# Fitting a minibinder to a DUF4351 protein

A lone cysteine, the only one in the target, sat in a helical surface rich in leucine and phenylalanine and edged with charges. That surface belonged to a DUF4351 domain-containing protein from an unclassified Clostridium, and facing it was a three-helix minibinder of 71 residues.

The target, possibly one domain of the full protein: MNSLNLAKSIKDEKLKGDCITLLYALFDKFADSELKKKFRKVFTMTDIGKMIYEDGVKDGEERGEKRGKALSVIKLLTKKFGKLPQGYNEKIMELNDIILDLMLTDILDYKSLDDVKKYFD

The starting binder: SESLREAARAFAERALDSDDAEIQFLGEVIRVLVQLERERERRGGLTEADADRAAEEIRRALERYERRRRQ

Predicted complex (target, then binder):
């Protein structure tokens, strides 16, 4: 196995986690609705769909919480400072859980997007 | 909700280009849900027919995933 195959594997796992997080965020828009029940029913129609849904739920509880924090940060920054510069959404989605928690705690005290920029390498 | 739809659409497009069957499936589901959410916002609600159509699209995506896995 070469370093290119390992790098691809790491990127695929990250993309999968991001997709699961967004799936949960979208399902929350339909929370307590007949639509959410109907979609769960579809997932459990096959053994493979059930396995993907159950595996996604377990991984998604950890990744969904982190990704939900990132989406909340993006929403709050957009409310406070207006449309974010190109690339900011992607960079915020890549931040780790600890940084996202710090941002959510401090965001009301931010004076400009420079307070966010310091977390970007 | 516009920011969530734009982020989800971007990730779905990346997922649909992946050679990983599970990632492709997730991308297809996200695409269906983004489209459904857009229609809900545009029309101020969804009919049961809208939900049934979306559920059928997801079911067909599962069938495609199962075929790819068996190969």
């Amino acid at each position: 196995m070469n370093s290119l195959n390992l790098a691809k594997s790491i990127k695929d796992e990250k993309l999968k986690g991001d997709c699961i997080t967004l799936l949960y965020a979208l399902f929350d828009k339909f929370a307590d609705s007949e639509l959410k029940k109907k979609f769960r029913k579809v997932f459990t129609m096959t053994d493979i769909g059930k396995m993907i849904y159950e595996d996604g739920v377990k991984d998604g509880e950890e990744r969904g919480e982190k990704r939900g924090k990132a989406l909340s940060v993006i929403k709050l920054l957009t409310k406070k400072f207006g449309k974010l510069p190109q690339g900011y959404n992607e960079k915020i989605m890549e931040l780790n859980d600890i940084i996202l928690d710090l941002m959510l705690t401090d965001i009301l005290d931010y004076k400009s997007l420079d307070d966010v920029k310091k977390y970007f390498d | 909700s516009e920011s969530l739809r734009e982020a989800a659409r971007a990730f779905a497009e990346r997922a649909l280009d992946s050679d990983d069957a599970e990632i492709q499936f997730l991308g297809e589901v996200i695409r269906v849900l983004v489209q459904l959410e857009r229609e809900r916002e545009r029309r101020g609600g969804l009919t049961e027919a809208d939900a049934d159509r979306a559920a059928e699209e997801i079911r067909r995506a599962l069938e495609r995933y199962e075929r790819r896995r068996r190969q």

Every structure and outcome here came from a structural model, so treat them as plausible predictions that no experiment has checked. Each trial made mutations in the best binder so far, which I'll call the template.

## Trial 1: S18N+D19Q

We began in the binder's first loop. S18 grazed target D12, while D19 formed a salt bridge with target K8 but also sat near the like charge of D12.

The predicted change in binding was essentially none, so the template stayed. N18 hydrogen-bonded to target D12, and Q19 held no steady contact. The new bond and the relieved repulsion may have offset the lost salt bridge.

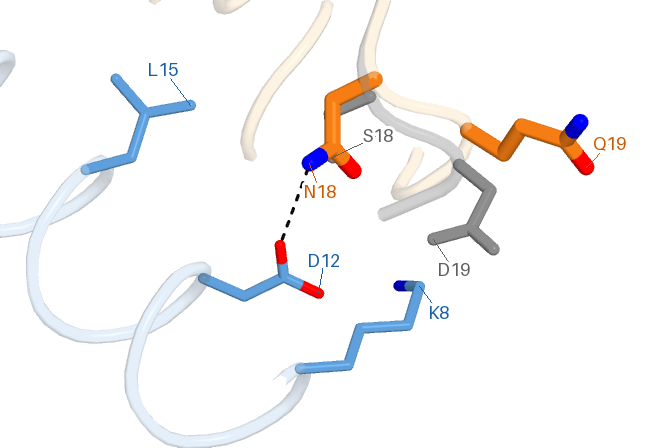
S18N+D19Q near target K8, D12 and L15, with old side chains gray, new ones orange and target residues blue. In every panel, a dashed line is a polar contact in that particular model; only those that persist from model to model count as bonds in the text.

## Trial 2: F25Y+L33P

In the binder's second helix, F25 rested on target F43 and I52, and L33 lay against target L23, L26, F27 and F39.

So, this variant versus the template: it was predicted to bind more weakly. The model could not place it with confidence. Proline disrupts helical hydrogen bonding, making it the natural suspect, though the tyrosine was not tested separately.

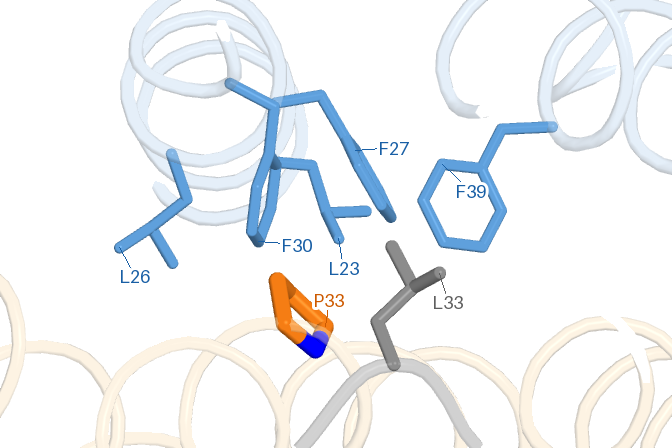
L33P with target L23, L26, F27, F30 and F39.

## Trial 3: F11V

F11, in the binder's first helix, leaned on target L15, D18 and L22.

The variant's predicted affinity came out ahead, and it became the template. V11 kept target D18 and L22, gave up L15 and reached the cysteine, C19. Elsewhere some contacts faded, while binder V34 met target L26 and binder L46 met target F30. The smaller side chain probably let the helices settle more comfortably.

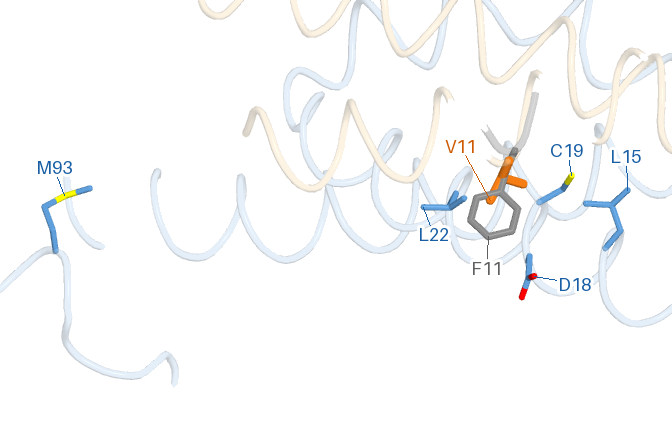
F11V with target L15, D18, C19, L22 and M93.

## Trial 4: E66R

Late in the binder's third helix, E66 only brushed target T46.

With E66R, the modelled interaction was undisturbed, and the template stood. The arginine merely skimmed target M45. Neither side chain engaged firmly, which may be why reversing the charge mattered so little.

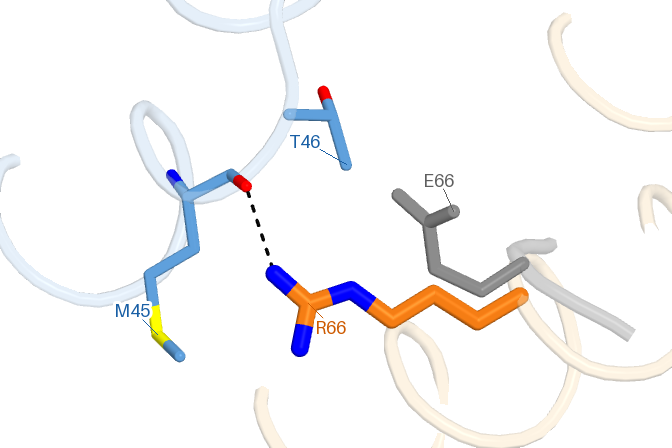
E66R beside target M45 and T46.

## Trial 5: A8Y+E22Y

A8, in the binder's first helix, touched target L22. E22, in the second, formed a salt bridge with target K16.

After A8Y+E22Y, the binder was expected to bind as before, so neither was kept. Y8 added target L26. Y22 lay against target K16, I48, M51 and I52 and hydrogen-bonded to D55. But the salt bridge went, and binder L4 left target A25 and L26, so gains and losses perhaps cancelled.

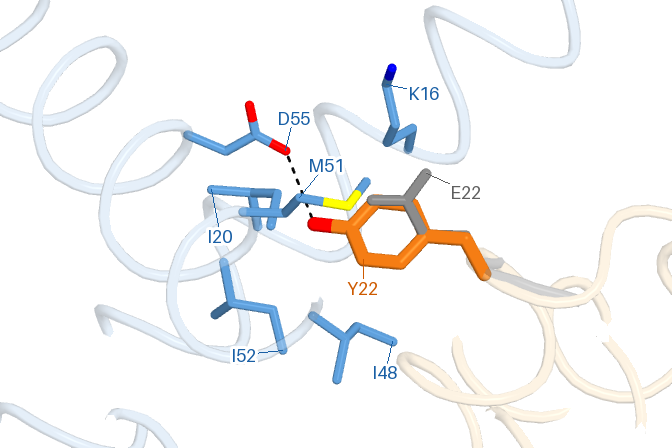
E22Y with target K16, I20, I48, M51, I52 and D55.

## Trial 6: L62A+E66R

Both positions were in the binder's third helix, where L62 pressed on target M45 and E66 just reached target T46.

In a word, the prediction was "better", and this pair became the template. A62 still touched target M45, and R66 grazed M45 and T46. Binder F25 gained target T46 and I48, and binder A55 gained target V42. Since E66R alone had been neutral, the alanine likely made the difference, perhaps by relieving crowding.

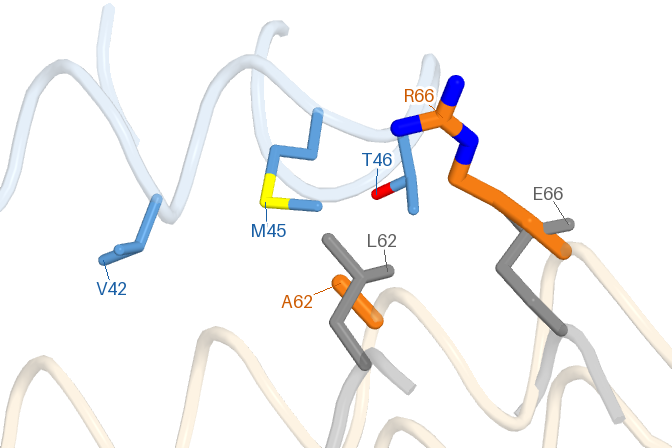
L62A+E66R with target V42, M45 and T46.

## Trial 7: L46M

L46, in the loop before the binder's third helix, sat against target F30.

The computed change in binding was negligible, and the leucine stayed. M46 held target F30 and extended to L35. One flexible hydrophobic side chain apparently served as well as the other.

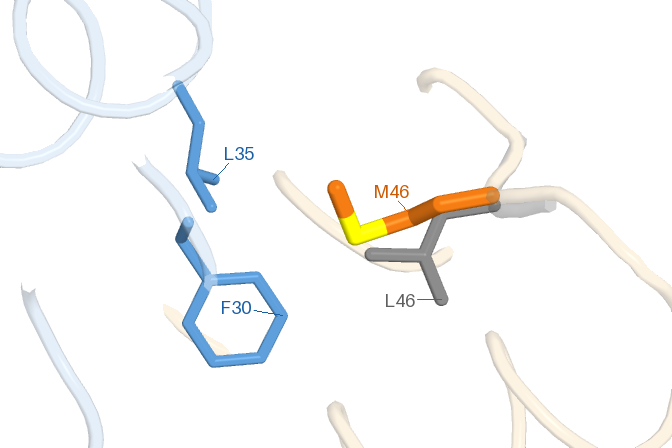
L46M beside target F30 and L35.

## Trial 8: A55K+R59M

Midway along the binder's third helix, A55 touched target F39 and V42, and R59 lay across target V42 and M45.

Against the template, this variant was predicted to bind more weakly. K55 kept the alanine's partners, but M59 lost target M45. That loss could have been the cost, as could placing a charge against hydrophobic residues; the pair did not separate the two.

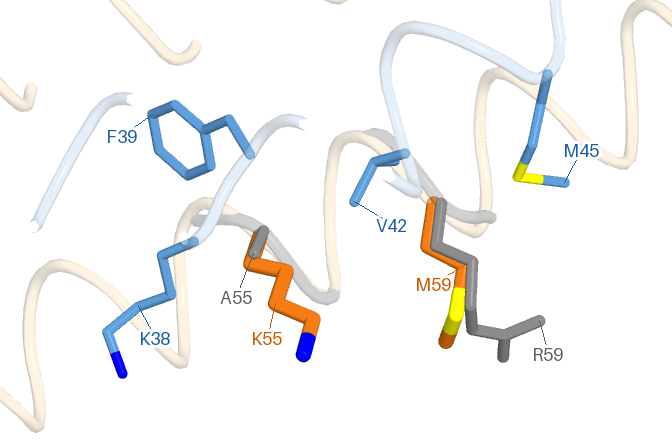
A55K+R59M with target K38, F39, V42 and M45.

## Trial 9: L33V+E37N

In the binder's second helix, L33 now contacted target L26, F30 and F39, and E37 also rested on F30.

The modelled affinity came out behind the template's. V33 no longer reached target F39, and N37 scarcely met F30. Both replacements were shorter and less suited to a helix, so either could have loosened the fit against these aromatic rings.

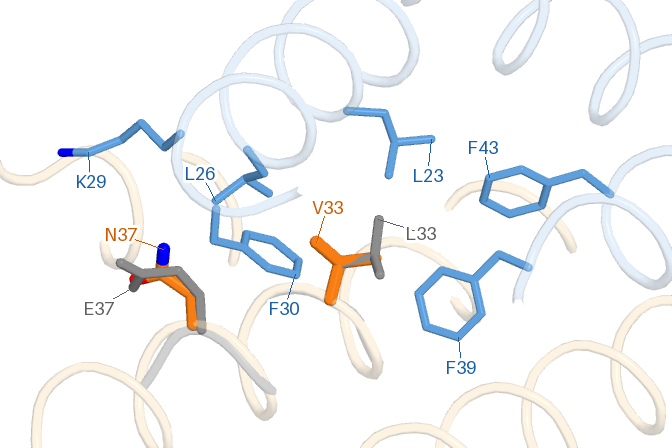
L33V+E37N with target L23, L26, K29, F30, F39 and F43.

## Trial 10: D17R+A55V

D17, in the binder's first helix, had no lasting target contact. A55, in the third, faced target F39 and V42.

These mutations left the predicted interaction undisturbed, and the template remained. R17 found no partner either, while V55 added target K38. Position 55 seemed to have room for a slightly larger nonpolar group.

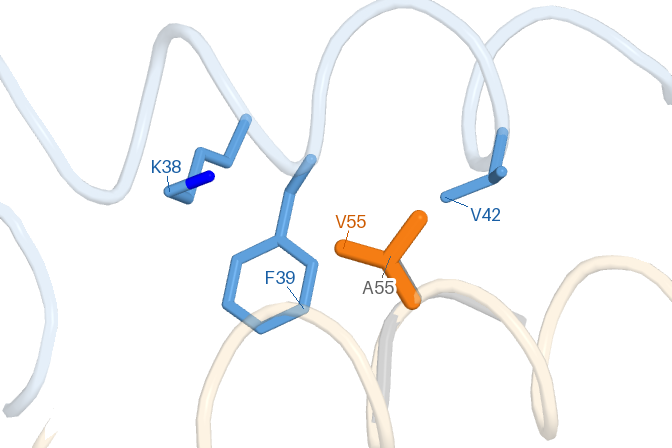
A55V with target K38, F39 and V42.

## Trial 11: L46E+E63A

The binder's loop residue L46 covered target F30, and E63, in its third helix, lay against target M45.

After L46E+E63A, the model suggested looser binding. E46 touched target L35 instead of F30, and A63 lost steady contact. Methionine had been tolerated at 46, so a charge may have suited that hydrophobic spot poorly, but the lost M45 contact could also have contributed.

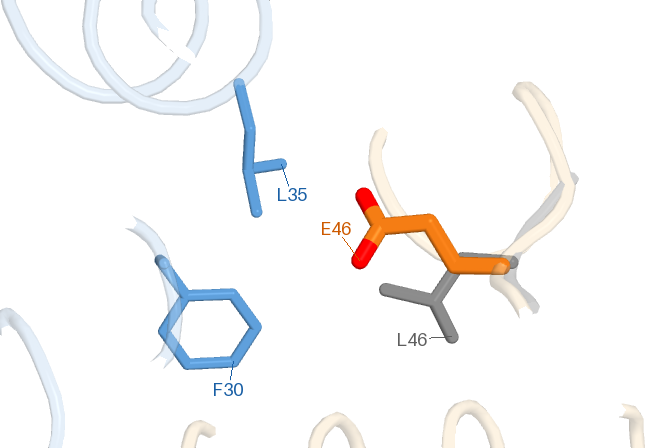
L46E beside target F30 and L35.

## Trial 12: A55V

Here binder A55, against target F39 and V42, was mutated on its own.

My one-word summary of the prediction would be "neutral", and the alanine stayed. V55 again added target K38, while binder D52 stopped packing against that lysine. The valine evidently fitted without offering a net advantage.

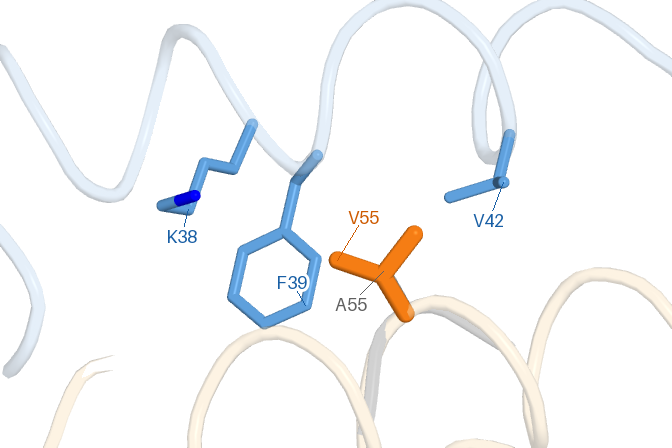
A55V alone, with target K38, F39 and V42.

## Trial 13: I23L+R59Y

I23, early in the binder's second helix, nestled against target D12, L15 and K16. Binder R59 spanned target V42 and M45.

The computed change in binding was a decrease. L23 kept the isoleucine's partners, whereas Y59 lost target V42. Both replacements of R59 had now dropped one of its partners, hinting that its long reach helped, though neither was tested alone.

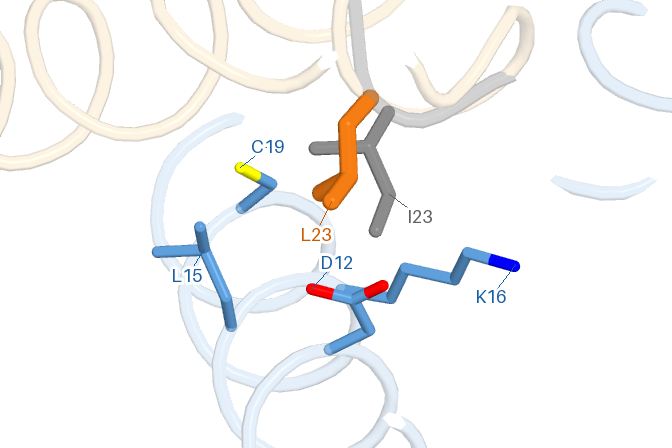
I23L with target D12, L15, K16 and C19.

## Trial 14: E22D+R66Y

Binder E22 paired with target K16 and touched I48. Binder R66 made only glancing contact with target M45 and T46.

So, variant versus template: the variant was predicted to bind tighter, and it took over as the template. D22 preserved the glutamate's contacts. Y66 lay on target T46 and hydrogen-bonded to the backbone of M45 and D47, as well as to the D47 side chain. Binder F25 and L26 also gained target F43. A ring tipped with a hydroxyl plausibly suited this partly polar turn, although the aspartate's share remained unknown.

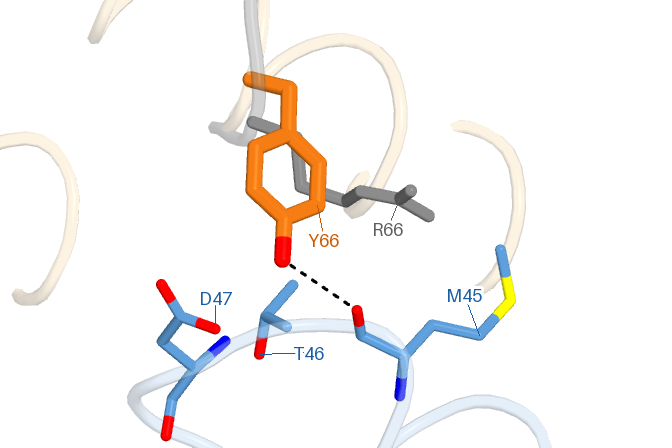
R66Y with target M45, T46 and D47.

## Trial 15: S1T+R14Y

At the binder's N-terminus, S1 brushed target K29, and in its first helix R14 rested on target L15.

The expected affinity fell behind the template's. T1 and Y14 kept the same partners, while binder V11 lost target D18 and binder A51 lost target L35. These small shifts offered no clear explanation.

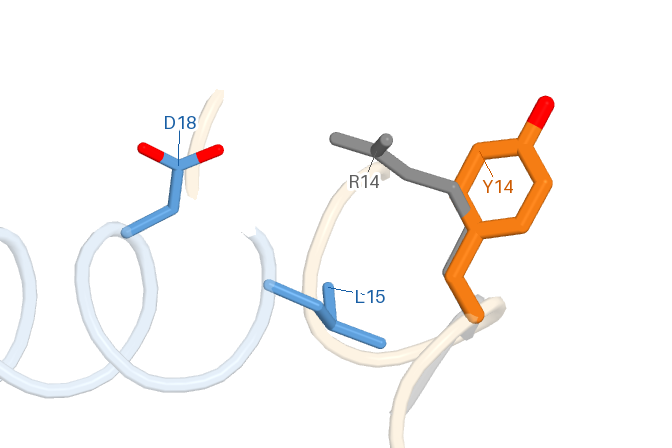
R14Y beside target L15 and D18.

## Trial 16: F25W+L33N

In the binder's second helix, F25 contacted target F43, T46 and I48, and L33 sat among target L26, F27, F30 and F39.

The pair undermined the modelled interaction. W25 kept its neighbors and added target G49, but N33 retained only F39. A polar amide was probably a poor match for that hydrophobic cluster. Every replacement of L33 had accompanied a predicted loss, though always alongside another mutation.

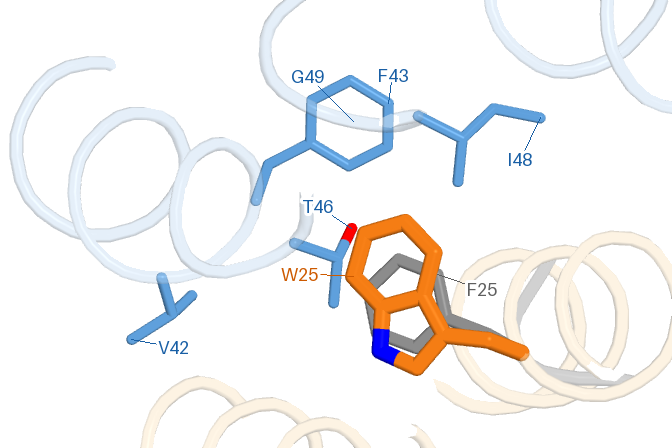
F25W with target V42, F43, T46, I48 and G49.

## Trial 17: A62L

A62, in the binder's third helix, sat against target M45.

After A62L, the binder was expected to bind far more loosely. L62 touched both target M45 and T46, but binder F25 lost T46, and binder A51 and A55 lost target L35 and V42, respectively. This single mutation supported the earlier inference: leucine here probably propped the helix away from the target.

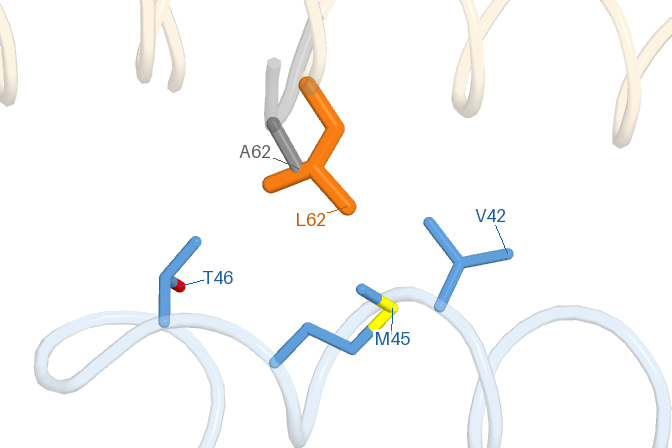
A62L with target V42, M45 and T46.

## Trial 18: I23P

Near the start of the binder's second helix, I23 was in contact with target D12, L15 and K16.

Summed up, the prediction was "much worse". No reliable binding arrangement emerged. Proline likely removed useful packing and may have distorted the helix.

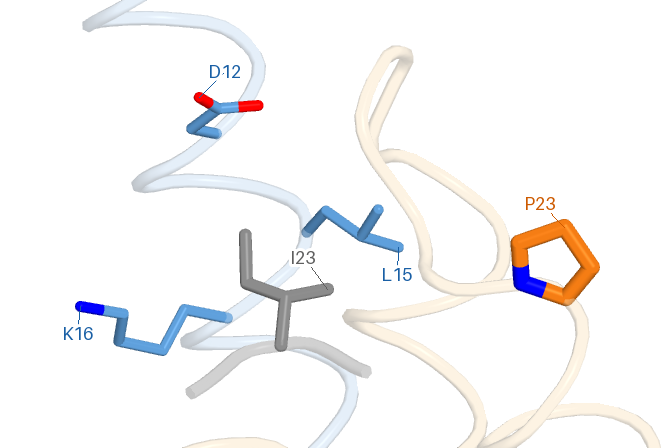
I23P laid onto the template's pose, with target D12, L15 and K16.

## What this target wants

The overall best was the template from trial 14, predicted to bind far better than the start, with a confidently modelled interface. It carried F11V+E22D+L62A+E66Y relative to the starting binder.

Its sequence: SESLREAARAVAERALDSDDADIQFLGEVIRVLVQLERERERRGGLTEADADRAAEEIRRAAERYYRRRRQ

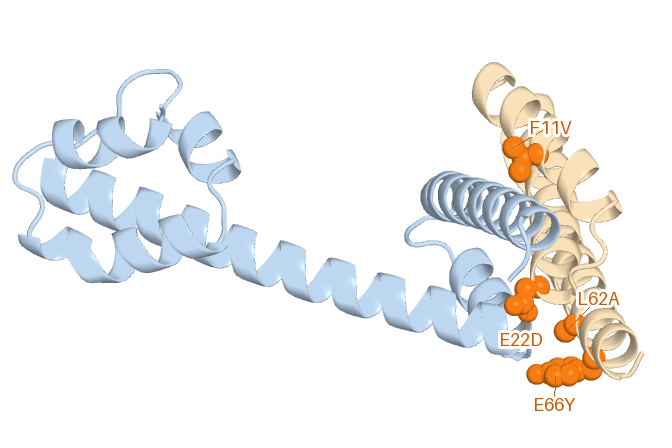
The whole final complex, with the target pale blue, the binder pale orange and side chains differing from the start as orange spheres.

The predictions favored a hydrophobic second helix at the center of the binder. Its L33 filled the cluster of target L26, F27, F30 and F39, and its F25 met target F43, T46 and I48. Binder I23 covered target L15, while binder L26, V29 and I30, never mutated, lined target L23 and its neighbors. In the binder's loop, leucine or methionine at 46 suited target F30.

On the flanking helices, the predictions favored restraint: valine at binder 11 near target C19, alanine at 62 against target M45, and alanine or valine at 55. At the rim, the best design had tyrosine at binder 66 bonding to the target's M45–D47 turn, an acid at 22 facing target K16, and arginine at 59 across target V42 and M45.

The model argued against proline in the second helix and extra bulk at binder 11 or 62. More tentatively, since these came in pairs, it disfavored short or polar residues at 33 and charges at 46 or 55. Added contacts alone did not reliably improve predicted binding; the gains seemed to come when the whole interface could settle together.